The target is a UPF0033 domain-containing protein from Synechococcales, or possibly one domain of it. Its binding site is largely helical, with an adjoining loop, and mixes hydrophobic side chains with charged and polar ones.

Target sequence: MSASWADGNPDAQLDLRGIACPLNFIRTKLALERLVPGQILQVDLDRGEPQQQVTQGLESAGHGVTCCDHPEQQGAVRLQVRCHGG

The starting antibody Fv: VH: EVKLVESGGGLVKPGGSLKLSCAASGFTIKDYFMSWVRQTPEKRLEWVATIIAYVGATYSLDSVKGRFTFFRDNARNTLYLQMSSLRSEDTAMYFCSRDGSATLLGYWGQGTLVTVSS VL: DVLMTQTPLSLPVGLGDQASISCRSSQSFDYDDDDDVLEWYLQKPGQSPKLLIYKAYKRDSGVPDRFSGSGSGTDFTLKISRVEAEDLGVYYCFQILDYTSTFGGGTKLEIK

Antibody residues are marked HC (heavy chain) or LC (light chain) and numbered sequentially along each chain; unmarked residues belong to the target. All structures and effects of sequence changes are computed rather than measured. Each candidate is built from, and compared with, the current lead, initially the starting design.

## Candidate 1

Due to HC Ala53→Pro and HC Tyr59→Phe, both in CDR-H2, the predicted interaction is undermined. HC Ala53 has no steady contact, while HC Tyr59 rests against Cys21 and hydrogen-bonds to Gln53. Phenylalanine lacks the hydroxyl for that bond, and proline may distort the loop, but the candidate cannot be placed reliably enough to tell. Both changes are dropped.

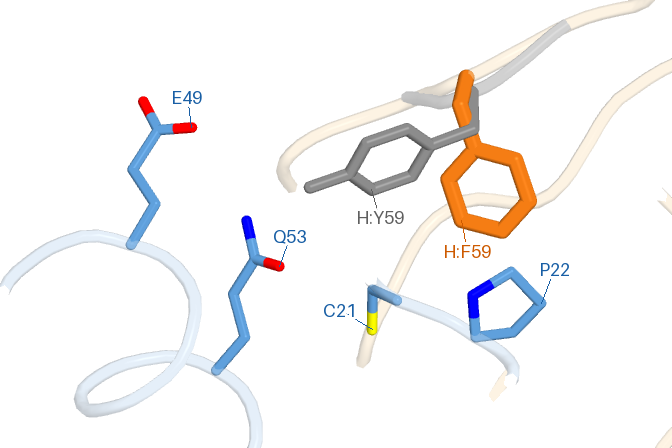
HC Tyr59→Phe, overlaid on the earlier pose near Cys21 and Gln53, with the old side chain gray, the new one orange and target residues blue. Only one of the repeated predictions is pictured each time, with dashes for its possible hydrogen bonds; the text follows the consensus of the predictions, so the two can differ.

## Candidate 2

I'd call HC Ile52→Val with HC Val55→Leu roughly neutral for predicted binding. The shorter HC Val52 keeps Gln53 but loses Cys21, while HC Leu55 keeps Gln52 and Gln56 but loses Gln53. This part of CDR-H2 appears to tolerate modest reshaping. The current lead stays.

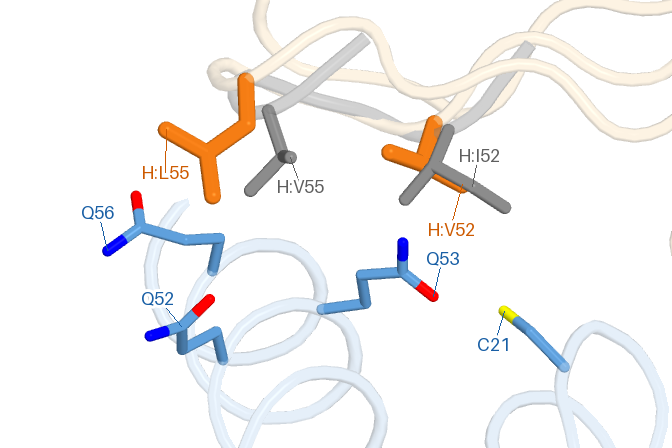
HC Ile52→Val and HC Val55→Leu beside Cys21, Gln52, Gln53 and Gln56.

## Candidate 3

With HC Val55→Ala and LC Leu97→Phe, the modelled association seems to hold. HC Ala55 only grazes the glutamines that valine leaned on, suggesting that this packing matters little. In CDR-L3, LC Phe97 remains as loosely engaged with Pro22 and Leu23 as leucine was. Neither change is kept.

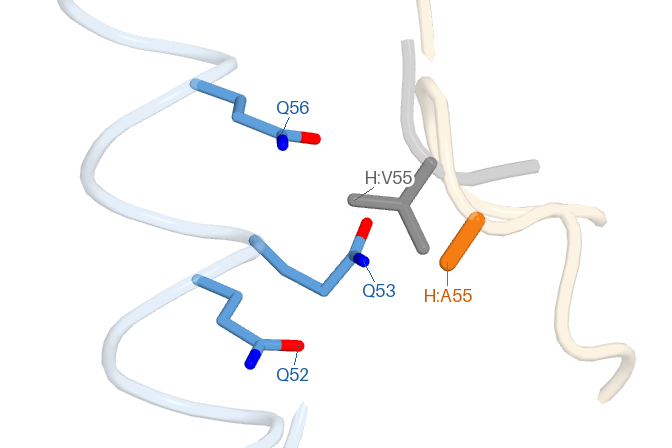
HC Val55→Ala near Gln52, Gln53 and Gln56.

## Candidate 4

Due to LC Leu97→Gly and LC Asp98→Glu, the computed interaction is reinforced. The longer LC Glu98 keeps aspartate's contacts with Ile19 and Ala20, including the hydrogen bond to Ala20's backbone, and also reaches Leu23. LC Gly97 makes little contact, but its flexibility may help the loop settle. In CDR-L1, LC Asp33 gains a salt bridge with Arg27. This becomes the current lead.

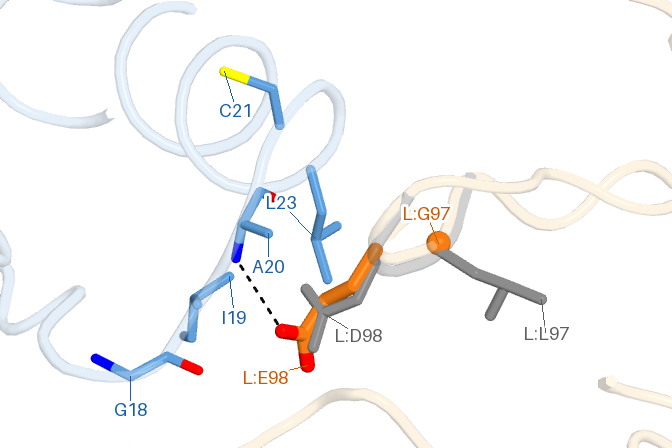
LC Leu97→Gly and LC Asp98→Glu beside Ile19, Ala20, Cys21 and Leu23.

## Candidate 5

I'd call HC Phe33→Leu with LC Glu98→Asp a draw for predicted binding. In CDR-H1, HC Leu33 keeps the ring's contact with Phe25 but loses Pro22. LC Asp98 gives up its packing yet still bonds to Ala20's backbone, hinting that glutamate's reach alone does not explain the previous gain. The current lead is unchanged.

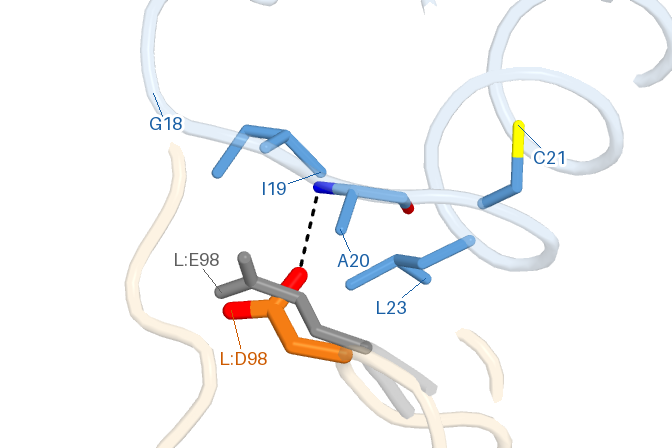
LC Glu98→Asp near Ile19, Ala20 and Leu23.

## Candidate 6

With HC Phe33→Val and HC Gly100→Asn, the modelled association seems to deteriorate. HC Val33 loses Pro22, as leucine did without evident cost. HC Asn100 retains the backbone hydrogen bond to Lys29, but its CDR-H3 neighbours slip: HC Ser101 loses its bond to Lys29, and HC Ala102 leaves Lys29 and Leu30. Replacing glycine may strain this loop, although the smaller valine could also contribute. Neither is kept.

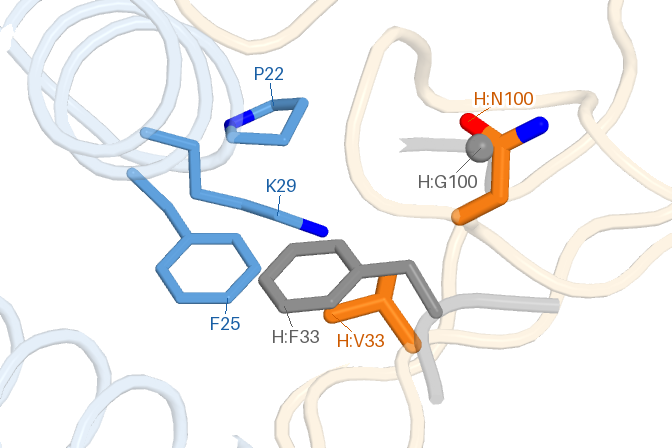
HC Phe33→Val and HC Gly100→Asn with Pro22, Phe25 and Lys29.

## Candidate 7

Due to HC Asp99→Glu and HC Ser101→Arg, the predicted interaction is strengthened. HC Glu99 preserves the salt bridge with Lys29 and now also lies against Phe25, plausibly thanks to its extra methylene. HC Arg101 makes the same backbone hydrogen bond to Lys29 as serine, so the contacts reveal no role for its charge. The pair joins the current lead.

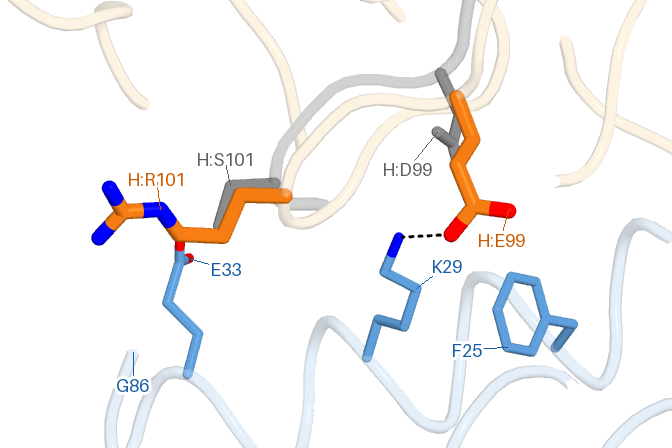
HC Asp99→Glu and HC Ser101→Arg near Phe25, Lys29 and Glu33.

## Candidate 8

I'd call HC Gly100→Phe with HC Leu104→Arg a heavy loser for predicted binding. In the current lead, HC Gly100 bonds to Lys29 through its backbone and HC Leu104 covers Pro22 and Ile26. The candidate finds no dependable pose. A bulky ring in place of glycine and a charge against a hydrophobic patch are both plausible causes. Both are discarded.

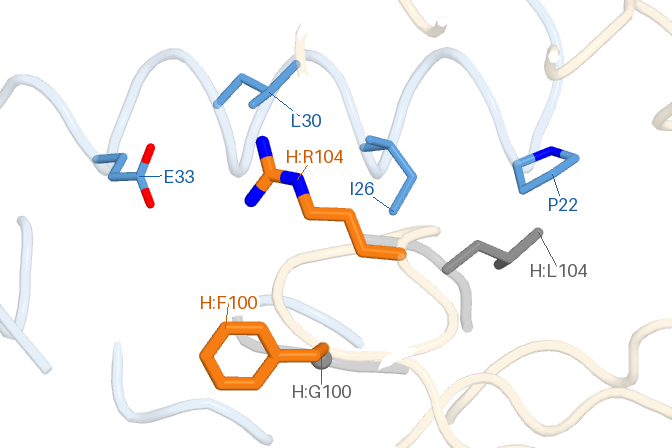
HC Gly100→Phe and HC Leu104→Arg, overlaid on the earlier pose near Pro22, Ile26 and Leu30.

## Candidate 9

With HC Tyr54→Gln and HC Ala57→Lys, the computed association seems to improve. HC Gln54 keeps tyrosine's contact with Gln56 and adds a hydrogen bond to Ser60. HC Ala57 merely brushed Gln53, whereas lysine reaches Glu49 to form a salt bridge. Both suit this polar stretch of helix, though their shares cannot be separated. This is now the current lead.

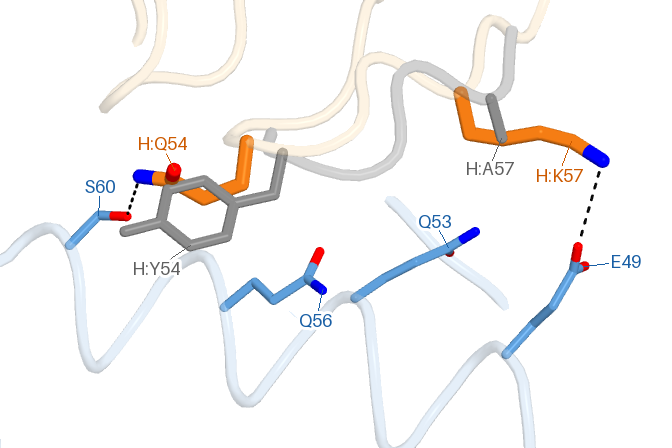
HC Tyr54→Gln and HC Ala57→Lys with Glu49, Gln56 and Ser60.

## Candidate 10

Due to HC Tyr59→Glu and LC Tyr31→Ile, the predicted interaction is severely undermined. HC Glu59 loses both the packing and the hydrogen bond with Gln53. In CDR-L1, LC Ile31 touches Arg27 but not Ile19 or Leu23, which tyrosine also covered. Salt bridges from LC Asp33 to Arg27 and LC Asp35 to Arg34 disappear too. Either substitution could be responsible, and neither is kept.

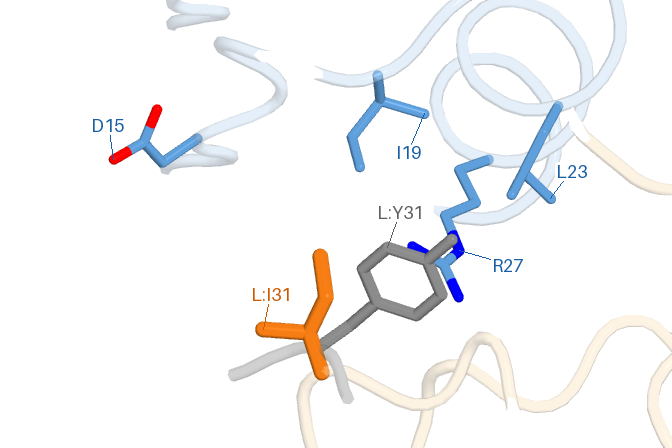
LC Tyr31→Ile beside Ile19, Leu23 and Arg27.

## Candidate 11

I'd call HC Leu104→Ser with LC Ile96→Leu a major setback for predicted binding. Small, polar HC Ser104 loses Pro22 and scarcely reaches Ile26. LC Leu96 keeps Leu23 and Ile26 but also leaves Pro22. Uncovering this hydrophobic spot from both chains probably matters, as may the loss of HC Tyr59's bond to Gln53. The current lead stands.

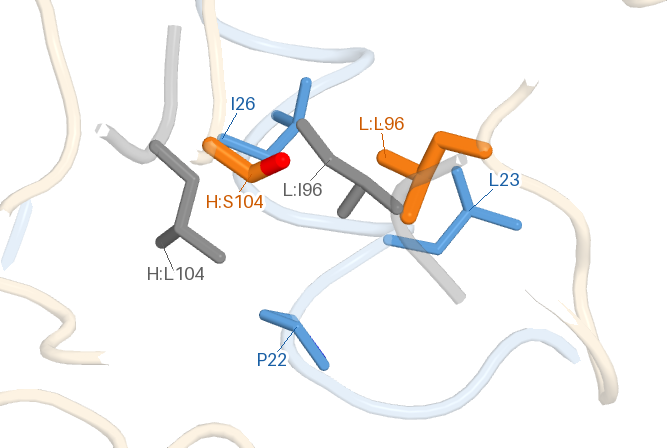
HC Leu104→Ser and LC Ile96→Leu around Pro22, Leu23 and Ile26.

## Candidate 12

With HC Phe33→Tyr and LC Asp33→Phe, the modelled association seems steady. HC Tyr33 keeps Pro22 and Phe25, loses Cys21 and hydrogen-bonds to Gln53's backbone. LC Phe33 trades the Arg27 salt bridge for packing against Leu14, Leu16, Ile19 and Arg27, while LC Tyr31 loses Ile19 and Arg27. Gains and losses may cancel. Neither change is adopted.

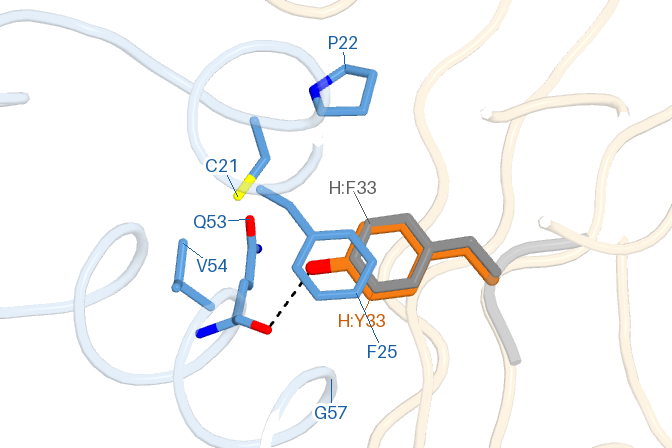
HC Phe33→Tyr near Cys21, Pro22, Phe25 and Gln53.

## Candidate 13

Due to HC Glu99→Met and LC Asp33→Trp, the computed interaction is greatly weakened. LC Trp33 touches the same residues as the tolerated phenylalanine. HC Met99 still meets Phe25 but cannot form the Lys29 salt bridge, and HC Gly100's bond to Lys29 also goes. The missing charge is the likelier cause, though tryptophan's bulk is not excluded. Both are dropped.

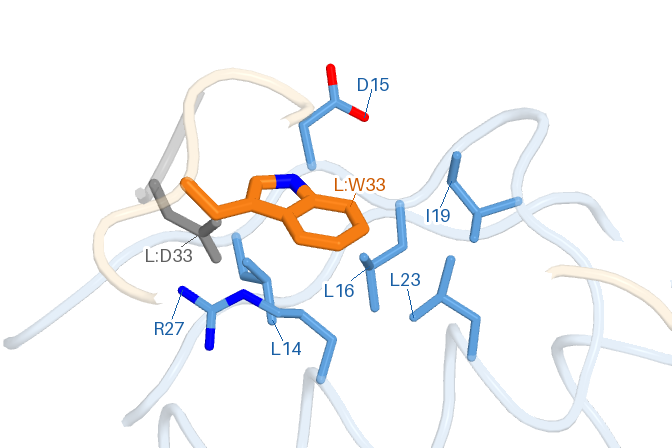
LC Asp33→Trp against Leu14, Leu16, Ile19 and Arg27.

## Candidate 14

I'd call HC Tyr59→Asn with HC Thr103→Ser a serious loss for predicted binding. HC Asn59 bonds to Cys21's backbone in place of tyrosine's contacts with Gln53, and HC Glu99 loses Phe25. HC Ser103, like threonine, only skims Ile26, so suspicion falls mainly on removing the tyrosine. The current lead remains.

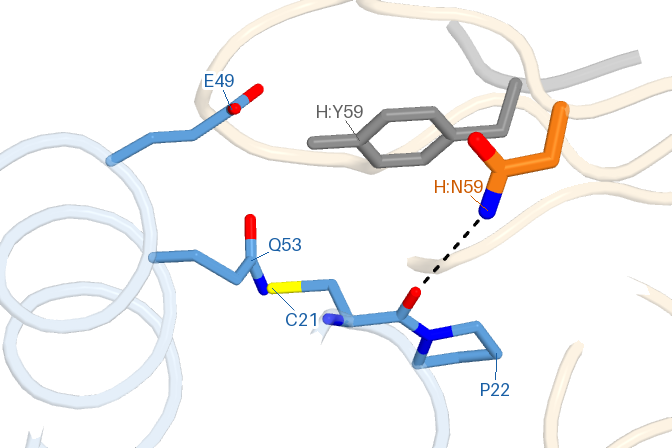
HC Tyr59→Asn near Cys21, Pro22 and Gln53.

## Candidate 15

With LC Tyr31→Leu and LC Asp33→Gln, the modelled association seems to hold. Neither new side chain has a steady contact, so their predecessors' packing and the Arg27 salt bridge vanish, along with LC Asp35's bridge to Arg34. The contacts do not explain why so little changes, but this part of CDR-L1 appears forgiving. Neither is carried forward.

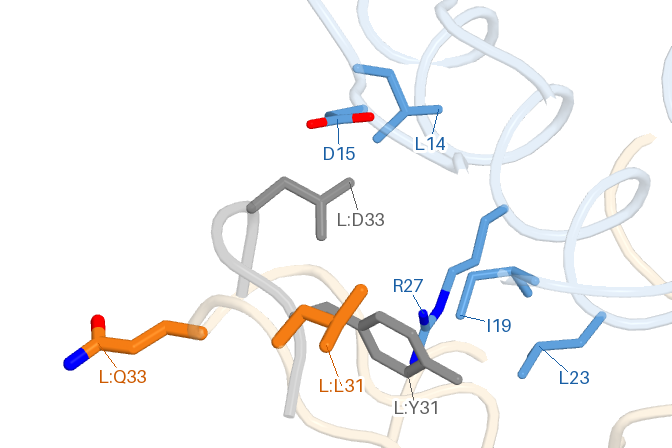
LC Tyr31→Leu and LC Asp33→Gln near Leu14, Ile19, Leu23 and Arg27.

## Candidate 16

Due to HC Tyr59→Asp and LC Tyr31→Leu, the predicted interaction is sharply undermined. HC Asp59 leaves Gln53 and only brushes Cys21 and Pro22, while HC Gln54 loses its bond to Ser60. LC Leu31 retains just Arg27. Since that leucine is tolerated in the previous candidate, the evidence again points toward losing HC Tyr59. Both are set aside.

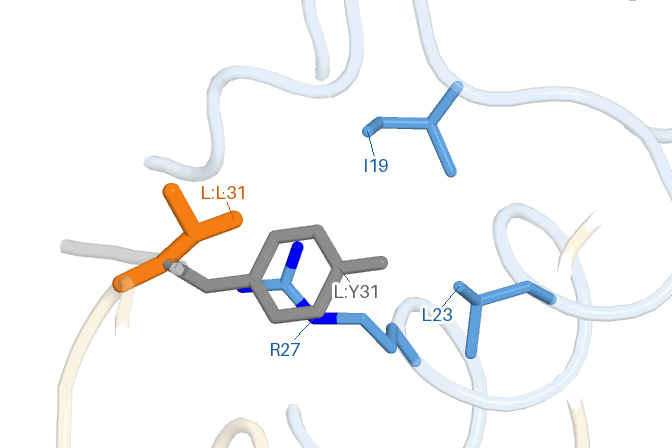
LC Tyr31→Leu with Ile19, Leu23 and Arg27.

## Candidate 17

I'd call HC Asp31→Gly with LC Tyr54→Asp a large step back for predicted binding. HC Gly31 swaps packing on Ser60 for a backbone hydrogen bond. In the framework, LC Tyr54 lies against Leu30 and Glu33 and hydrogen-bonds to the latter; aspartate does none of this and may be repelled by Glu33. HC Gln54 and HC Tyr59 also lose their bonds to Ser60 and Gln53, so the blame is uncertain. Neither change is kept.

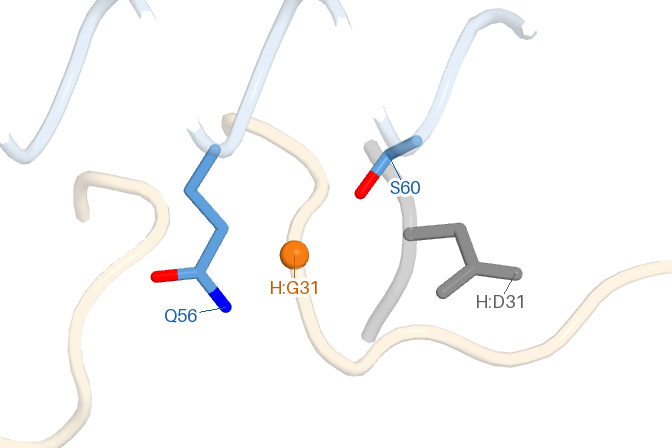
HC Asp31→Gly near Gln56 and Ser60.

## What this target wants

Candidate 9 is the best overall, with a confidently modelled interface and far better predicted binding than the start. It carries LC Leu97→Gly, LC Asp98→Glu, HC Asp99→Glu, HC Ser101→Arg, HC Tyr54→Gln and HC Ala57→Lys.

Its sequence: VH: EVKLVESGGGLVKPGGSLKLSCAASGFTIKDYFMSWVRQTPEKRLEWVATIIAQVGKTYSLDSVKGRFTFFRDNARNTLYLQMSSLRSEDTAMYFCSREGRATLLGYWGQGTLVTVSS VL: DVLMTQTPLSLPVGLGDQASISCRSSQSFDYDDDDDVLEWYLQKPGQSPKLLIYKAYKRDSGVPDRFSGSGSGTDFTLKISRVEAEDLGVYYCFQIGEYTSTFGGGTKLEIK

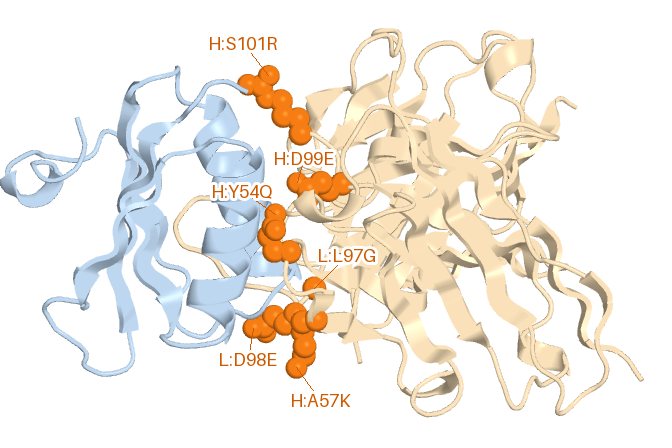
The final complex, with the target pale blue, the binder pale orange and side chains that differ from the start as orange spheres.

Because changes come in pairs, each position's role is an inference. The predictions favor hydrophobic cover over Pro22, Leu23, Phe25 and Ile26, supplied by HC Leu104, LC Ile96 and an aromatic or leucine at HC 33. Lys29 appears to want an acid at HC 99, with glycine at HC 100 preserving the loop's backbone hydrogen bonds. Glycine at LC 97 and an acid at LC 98 suit the Ile19–Cys21 loop.

Around this core, they favor HC Tyr59 facing Gln53, LC Tyr54 facing Leu30 and Glu33, and HC Gln54 with HC Lys57 for Ser60 and Glu49. HC 52, HC 55, LC 31 and LC 33 allow more freedom.

They argue against replacing HC Tyr59, even with phenylalanine, adding a side chain at HC 100, neutralizing HC 99, making HC 104 polar or charged, and placing an acid opposite Glu33.